Interviewer: The most distinctive residue of this site is an arginine that touches both helices of the starting minibinder. It belongs to the target, an anti-sigma factor antagonist from a Syntrophomonadaceae bacterium.

Target sequence: MILEFNSAREILLVRIKGEMDMATAGQIRQSIDNRLQQEKIRYLLLDLSGVTFIDSSGIGVILGRYRNLNRTGGKAAIIKPQVVVKRVLETAGLQKLIPICDNEGECLRLLTGANH

Starting binder: SDEDDEEIIREIALRLARDLLRQVDEVRARPREGDDGPEARRLAFALRQEFSTMFYDVFGDDVEERRR

Computed backbone of the complex, before any changes:
């Protein structure tokens, strides 16, 4: 499991590679939370293109980070989940809260409201 | 609105929790002849730890405030 972080202008991009499950959820949560505490982040982008498996534990990590951001006016988006992963996310209902996009540009536009 | 999203978040979190607890029950209900018993108990414990972690991740501030 590999995490890559990139940030600019209150946007944090997290690229996740591997599995998001019981064995990895704690590290993913802690690493994202550490970055959110270090910078003022309004927009969290989760690039799941490298994620091959996700379960309830992984969904909980996403949901908790979204809840914390939402309580302070922030927003999140999910980018490029593989078909199987996207289906799991939609079955859980995450798309009701968090836009799921096929490309970064679409998500950035949605989150920033076309205010480039 | 924030209030609408909180209700959706709660609904999703409760479904996840139910699914995790159901898995615990299924592991505990398995036959325990031979060596499977200790491994089944360890899996059930790990699942309950993940339930607690997920629950705290979503509702942590509320949980902390109740203990005070």
């Amino acid at each position: 499991m590999i995490l890559e972080f990139n940030s600019a202008r209150e946007i944090l991009l997290v690229r996740i590679k591997g599995e998001m499950d019981m064995a990895t959820a704690g590290q993913i949560r802690q690493s994202i939370d550490n970055r959110l505490q270090q910078e003022k982040i309004r927009y969290l982008l989760l690039d799941l293109s490298g994620v091959t498996f996700i379960d309830s534990s992984g969904i909980g990590v996403i949901l908790g980070r979204y809840r914390n951001l939402n309580r302070t006016g922030g927003k999140a988006a999910i980018i490029k989940p593989q078909v199987v992963v996207k289906r799991v996310l939609e079955t859980a209902g995450l798309q009701k809260l968090i836009p799921i996009c096929d490309n970064e540009g679409e998500c950035l536009r949605l989150l920033t409201g076309a205010n480039h | 609105s924030d209030e609408d999203d909180e209700e959706i978040i709660r609904e999703i979190a409760l479904r996840l929790a139910r699914d995790l607890l159901r898995q615990v029950d299924e592991v505990r209900a398995r036959p325990r002849e031979g060596d499977d018993g200790p491994e089944a108990r360890r899996l059930a414990f790990a699942l309950r730890q993940e339930f607690s972690t997920m629950f705290y991740d979503v509702f942590g501030d509320d949980v902390e405030e109740r203990r005070r």

How do the two fit together?

Designer: Every structure and binding effect here is a computer prediction, with nothing measured. That arginine is target R67. On the binder's first helix, I8, I9, I12 and L16 cover a largely nonpolar stretch of the target that includes I59, L63, Y66, L94 and L97. The second helix runs from target M22 to R67, offering carboxylates to target R29, R65 and R67. Each trial makes substitutions in the incumbent, the best design so far.

Interviewer: The first trial makes D5E and L20W, both in the first helix. What happens?

Designer: Predicted binding is essentially unchanged, so the starting design remains the incumbent. The longer E5 keeps the hydrogen bond to target Y66 but leaves target L97. W20 still rests on target S56 and adds a hydrogen bond to target S57, while binder E50 loses its own bond to that serine. The gains and losses may simply cancel.

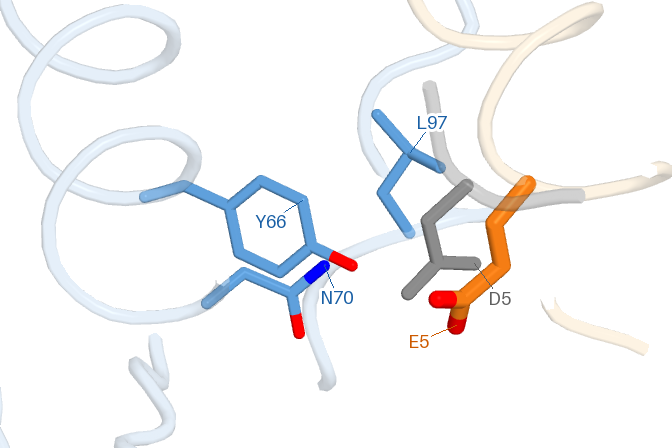
D5E beside target Y66, N70 and L97, with the old side chain gray, the new one orange and target residues blue. These views use one predicted model apiece and draw its polar contacts as dashes; only those that persist from model to model count as bonds in the text.

Interviewer: What about I8K, L16A and L47V?

Designer: They come out behind in the prediction, with no reliable pose. In the incumbent, I8 lies against target K96 and L97, L16 against target S56 and I59, and L47 only grazes target M22. Lysine could repel target K96, and alanine would leave space unfilled, but the effects can't be separated.

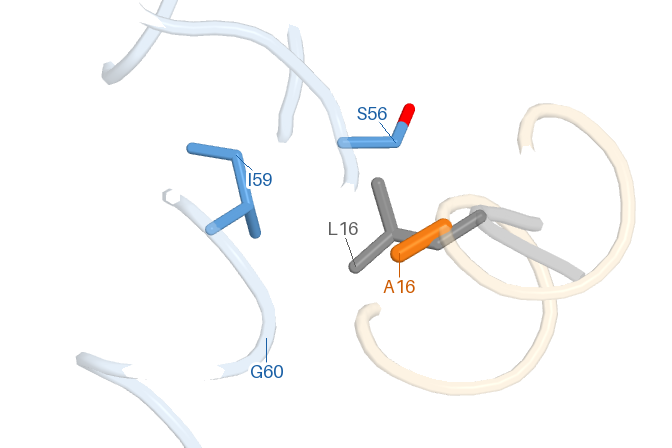
L16A with target S56, I59 and G60.

Interviewer: And D2T with I12N?

Designer: The pair is expected to reduce affinity, and the binder's placement becomes uncertain. D2 sits in the N-terminal loop, hardly reaching target N70, whereas I12 nestles against target L63, G93 and L94. A polar amide on that greasy patch is the likelier problem.

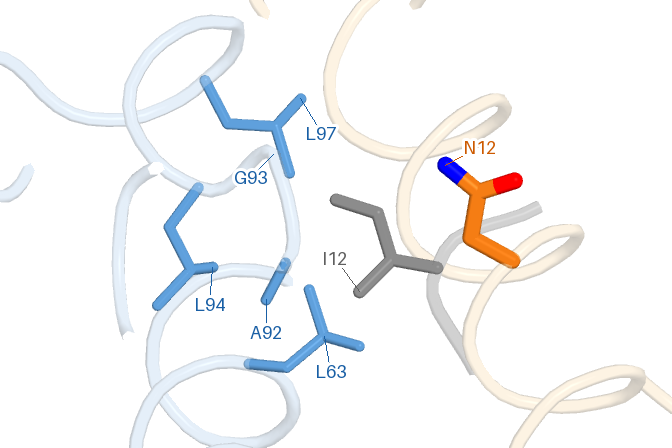
I12N, overlaid on the earlier design's pose, near target L63, L94 and L97.

Interviewer: Suppose the substitutions are hydrophobic: I12F and L16V.

Designer: That variant is predicted to bind worse, again without a trustworthy pose. Phenylalanine may crowd target L63 and L94, while the shorter valine may fall short of target I59. Hydrophobicity alone seems insufficient for this pair of positions.

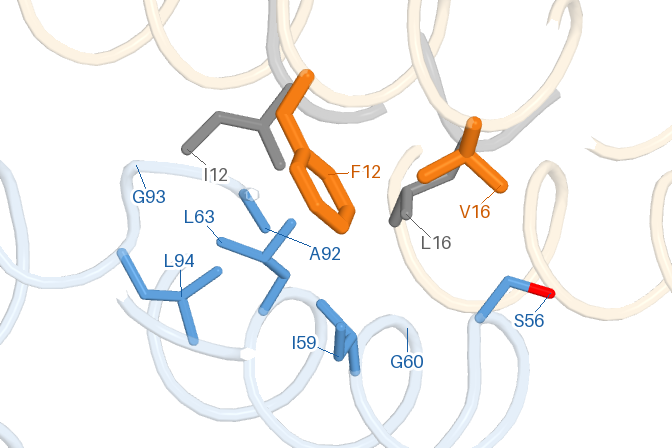
I12F and L16V facing target S56, I59, L63 and L94.

Interviewer: How do R15I and L16I fare?

Designer: The modelled interaction gets weaker, and no dependable arrangement emerges. R15 donates hydrogen bonds to the backbone of target T91 and A92, which an isoleucine side chain cannot do. At 16, isoleucine keeps leucine's volume but branches nearer the backbone, perhaps changing the fit against target I59. Either could matter.

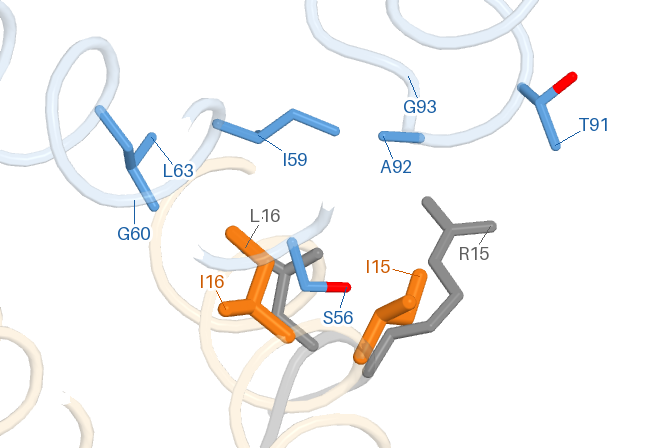
L16I and R15I alongside target S56, I59, T91 and A92.

Interviewer: Next, I9K, L16E and A46M.

Designer: Predicted binding is reduced, and the pose is too uncertain to read. I9 normally touches target L63, Y66, R67 and L97, so lysine would bring a positive charge to a mostly nonpolar spot beside an arginine. E16 would put another charge by target I59, and M46 adds bulk where alanine meets target M22. The starting design stays.

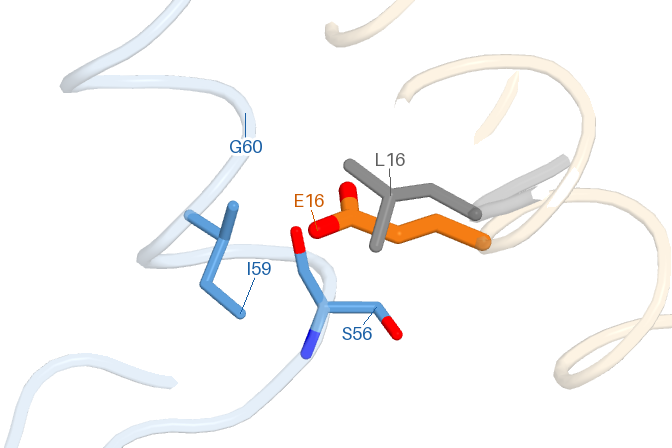
L16E, placed on the earlier design's pose, with target S56, I59 and G60.

Interviewer: What does D5P do by itself?

Designer: It comes out far ahead in the prediction and becomes the incumbent. The aspartate's hydrogen bond to target Y66 and contact with target L97 give way to a proline ring resting on target N70. Binder I12 also reaches target A92, though a few other contacts fade. Proline suits the beginning of a helix and may steady this one. That would fit with glutamate, flexible and still acidic, bringing no evident gain here.

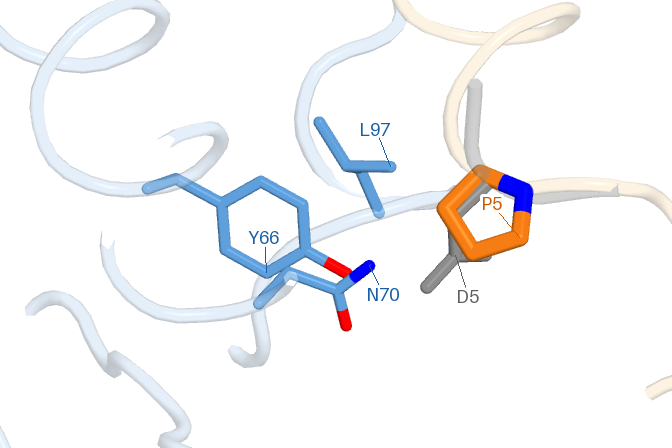
D5P near target Y66, N70 and L97.

Interviewer: With P5 in place, what about R32V and D57E?

Designer: Together they are predicted to bind worse. Loop position 32 has no lasting target contact in either form. E57, in the second helix, keeps the salt bridges to target R29 and R65 but comes near the like charge of target D33. The binder shifts, taking P5 off target N70 and I12 off target A92. That displacement may be the cost, though it can't be assigned to one substitution.

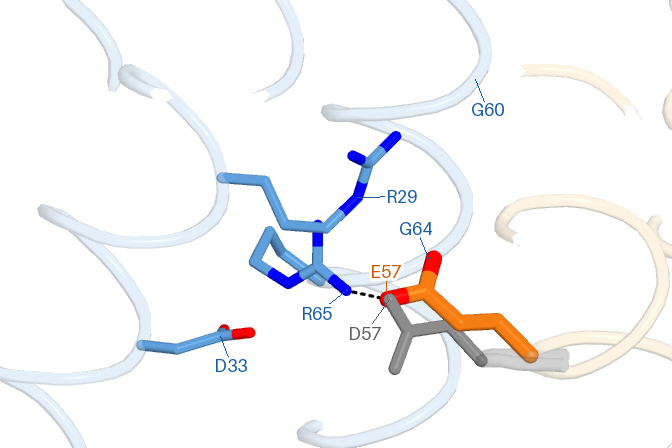
D57E among target R29, D33 and R65, with the old binder superposed on the new pose.

Interviewer: Then come Q23R, T53I and F59Y.

Designer: Predicted binding is improved, and all three carry forward. Replacing threonine's hydroxyl with hydrocarbon lets I53 keep touching target S57 while adding target M22, a natural nonpolar partner. Y59 settles against target R67, which phenylalanine only brushed, and aromatic rings pair well with arginine. Position 23 makes no persistent contact either way. The new packing plausibly helps, but the credit belongs to the set.

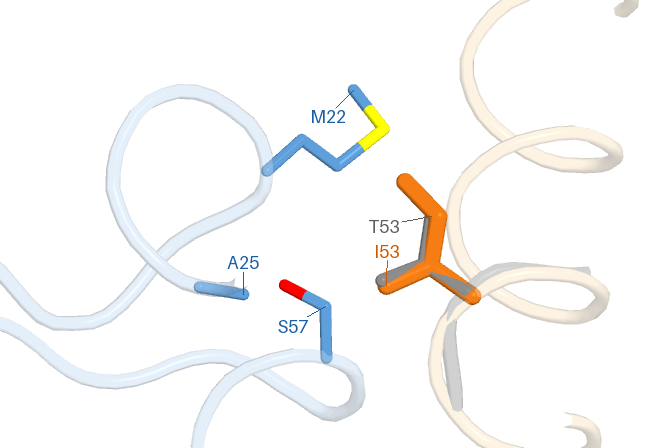
T53I with target M22, A25 and S57.

Interviewer: What if two isoleucines become leucines, I9L and I12L?

Designer: The modelled interaction gets much weaker, with no credible pose. In the incumbent, I9 lies against target Y66, R67 and L97, and I12 against target L63, A92, G93, L94 and L97. Size and hydrophobicity are preserved, so I infer that isoleucine's branching matters in at least one place.

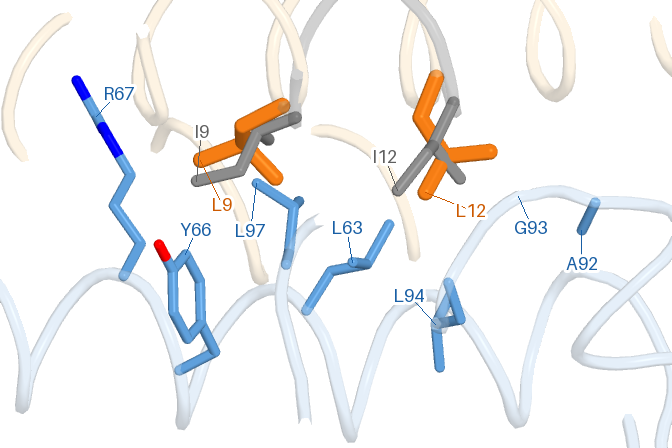
I12L and I9L opposite target L63, Y66, R67, L94 and L97.

Interviewer: And L16N alone?

Designer: It is expected to reduce affinity sharply. Asparagine still touches target S56 and I59, and even gains a hydrogen bond to that serine's backbone, while binder R15 and I53 each lose some packing. The bond probably cannot repay the cost of shielding an amide from water. Since alanine, valine, isoleucine and glutamate also appear in losing variants, this spot seems to favor both leucine's shape and its nonpolar character.

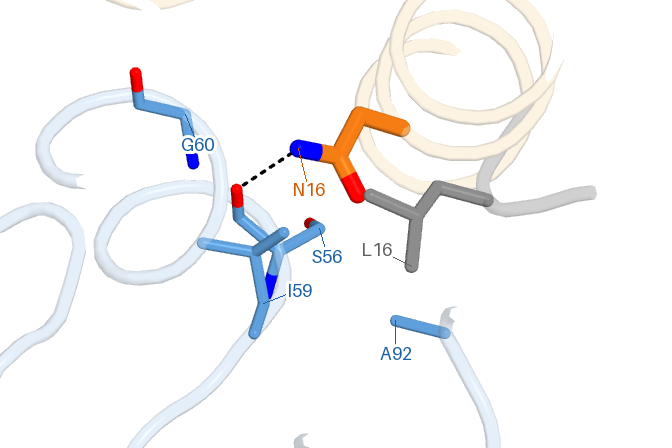
L16N next to target S56, I59, G60 and A92.

Interviewer: In the second helix, how do E50L and V58S do?

Designer: They fall far behind in the prediction. E50 hydrogen-bonds to the side chain and backbone of target S56 and touches target M22 and D55, whereas leucine merely skims target G60. V58 sits on target G60 and L63, but serine holds no stable contact. The binder moves, apparently having lost both a polar and a nonpolar anchor.

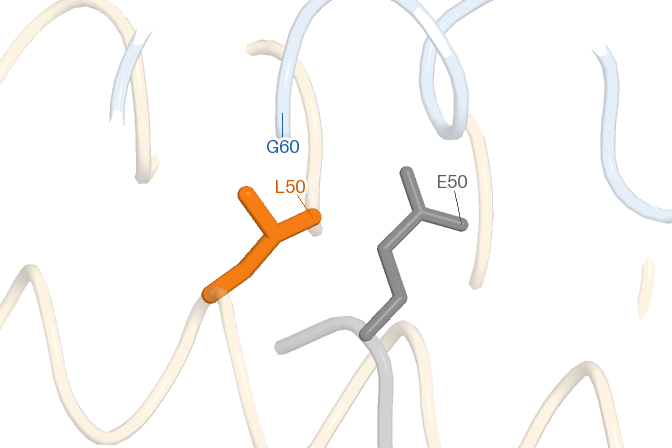
E50L and target G60, with the old binder superposed on the new pose.

Interviewer: What about E6L, I8S and R15K?

Designer: Predicted binding is reduced. L6 cannot make glutamate's salt bridge to target R67, and little S8 leaves target K96 and scarcely reaches target L97. K15 keeps the hydrogen bond to the backbone of target T91 but loses the one to target A92. Each substitution gives something up, so the loss may be shared.

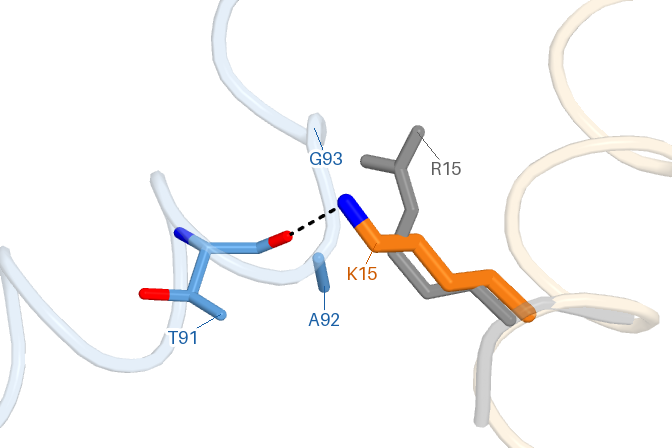
R15K by target T91, A92 and G93.

Interviewer: And I8E, R15V and E50A?

Designer: This variant is predicted to bind much worse. E8 keeps isoleucine's partners and adds a salt bridge to target K96. However, V15 loses the hydrogen bonds to target T91 and A92, A50 lets go of target S56, and the pose shifts. Whatever the new ion pair is worth, it doesn't rescue the combination.

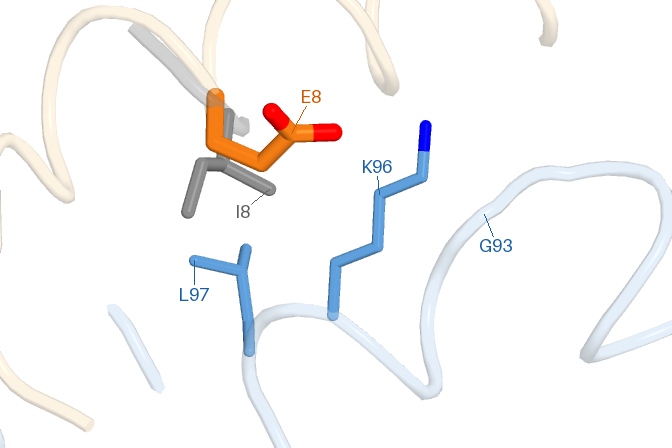
I8E with target G93, K96 and L97.

Interviewer: The next trial combines D57E, Y59F and E65R.

Designer: The modelled interaction weakens greatly. In a displaced pose, E57 keeps its salt bridge to target R65, loses target R29 and approaches the acidic target D33. Without the hydroxyl, F59 no longer holds target R67. Binder position 65 has no regular contact, though arginine there adds positive charge to a helix facing several target arginines. No single cause is isolated.

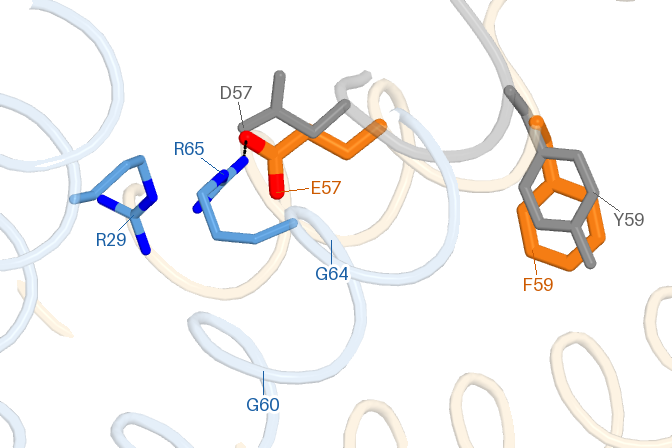
D57E and Y59F with target R29, G60, G64 and R65, the old binder superposed on the new pose.

Interviewer: What does R15A do on its own?

Designer: It is expected to reduce affinity. Alanine loses both the packing on target A92 and the hydrogen bonds to the backbone of target T91 and A92. Farther away, binder D57 drops its salt bridge to target R65. Arginine's long reach and multiple donors seem useful here, consistent with the isoleucine, lysine and valine variants all trailing.

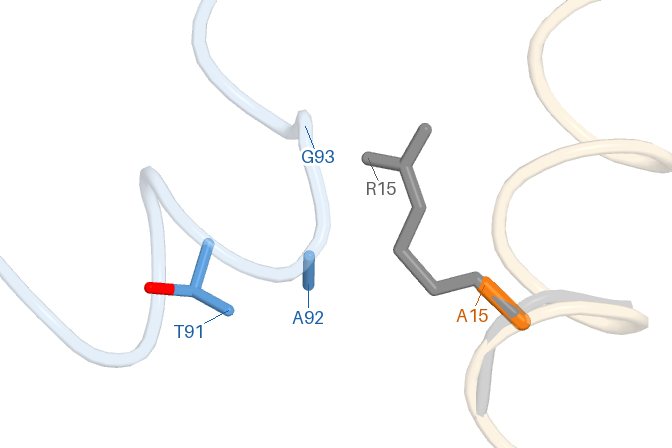
R15A across from target T91, A92 and G93.

Interviewer: How about E11K with M54Q?

Designer: Predicted binding is greatly reduced. Reversing the charge at 11 removes a salt bridge to target K96. Q54 trades methionine's packing on target S56 and G60 for a hydrogen bond to the serine's backbone, and binder I12 slips off target A92 and G93. The trade resembles L16N, although the charge reversal could matter as much.

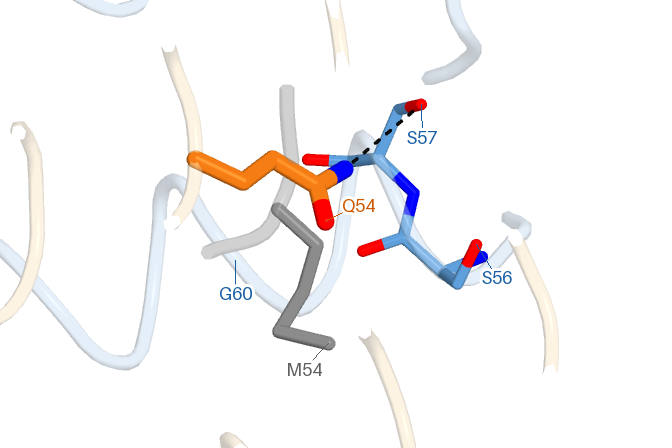
M54Q near target S56, S57 and G60.

Interviewer: And D2P with D57E?

Designer: The pair is expected to enhance affinity and becomes the incumbent. This time E57 keeps both salt bridges, to target R29 and R65, stays on target G60 and V61, and extends to target A25. Binder D61 also pairs with target R65, despite nearing target D33. P2 has no steady contact but might stiffen the N-terminus. Since D57E also appears in two losing trials, any benefit from it seems to depend on the accompanying substitutions.

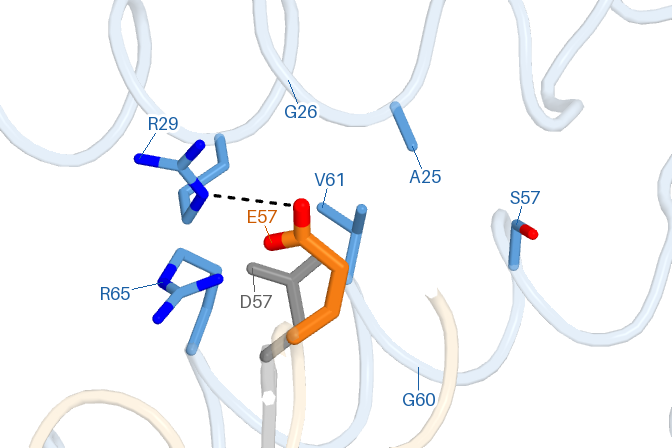
D57E among target A25, R29, G60, V61 and R65.

Interviewer: What happens with G37P, P38E and D62E?

Designer: They come out far behind in the prediction. D62 forms salt bridges to target R67 and R71, and glutamate keeps neither despite having the same charge. The binder shifts, and P5 leaves target Y66 and N70. Positions 37 and 38 stay clear of the target, but moving a proline at the start of the second helix could alter how that helix sits, so D62E may not be responsible.

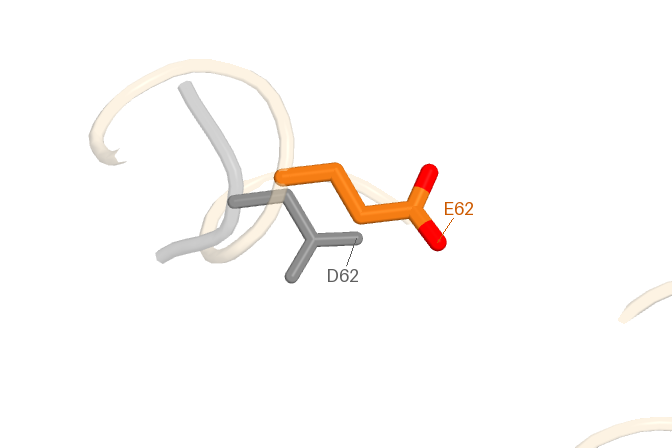
D62E, with the old binder superposed on the new pose and no target residue near enough to draw.

Interviewer: Which design is best overall?

Designer: The one carrying D2P, D5P, Q23R, T53I, D57E and F59Y. It is predicted to bind far better than the start, and its interface is modelled with confidence.

Final binder: SPEDPEEIIREIALRLARDLLRRVDEVRARPREGDDGPEARRLAFALRQEFSIMFYEVYGDDVEERRR

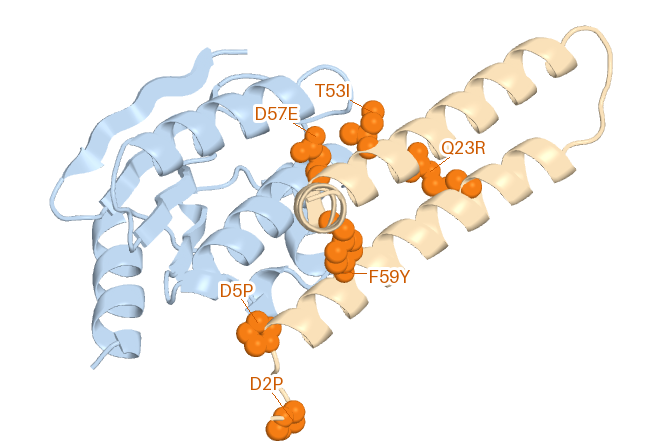
The whole final complex, with the target pale blue, the binder pale orange and side chains that differ from the start as orange spheres.

Interviewer: So what does this target want from a binder?

Designer: On the first helix, the predictions favor closely fitted hydrophobic side chains: I9 and I12 over target L63 and L97, and L16 against target I59, with I8 at the edge. They favor proline at 5, by target Y66 and N70, and arginine at 15, reaching the backbone of target T91. Single substitutions support positions 5, 15 and 16, while the other preferences are inferred from combinations.

On the second helix, they favor E50 hydrogen-bonding to target S56, nonpolar I53, M54 and V58 along the stretch from target M22 to L63, and Y59 against target R67. Acidic residues at binder positions 6, 57, 61 and 62 complement target R29, R65, R67 and R71.

The predictions argue against polar or charged side chains at the nonpolar contacts, even when they add a hydrogen bond, and against shortening R15. They also warn against assuming that leucine and isoleucine, or aspartate and glutamate, are interchangeable. Finally, avoid combinations that displace the binder so that its D19 meets target S56, since every variant in which that happens is predicted to bind worse.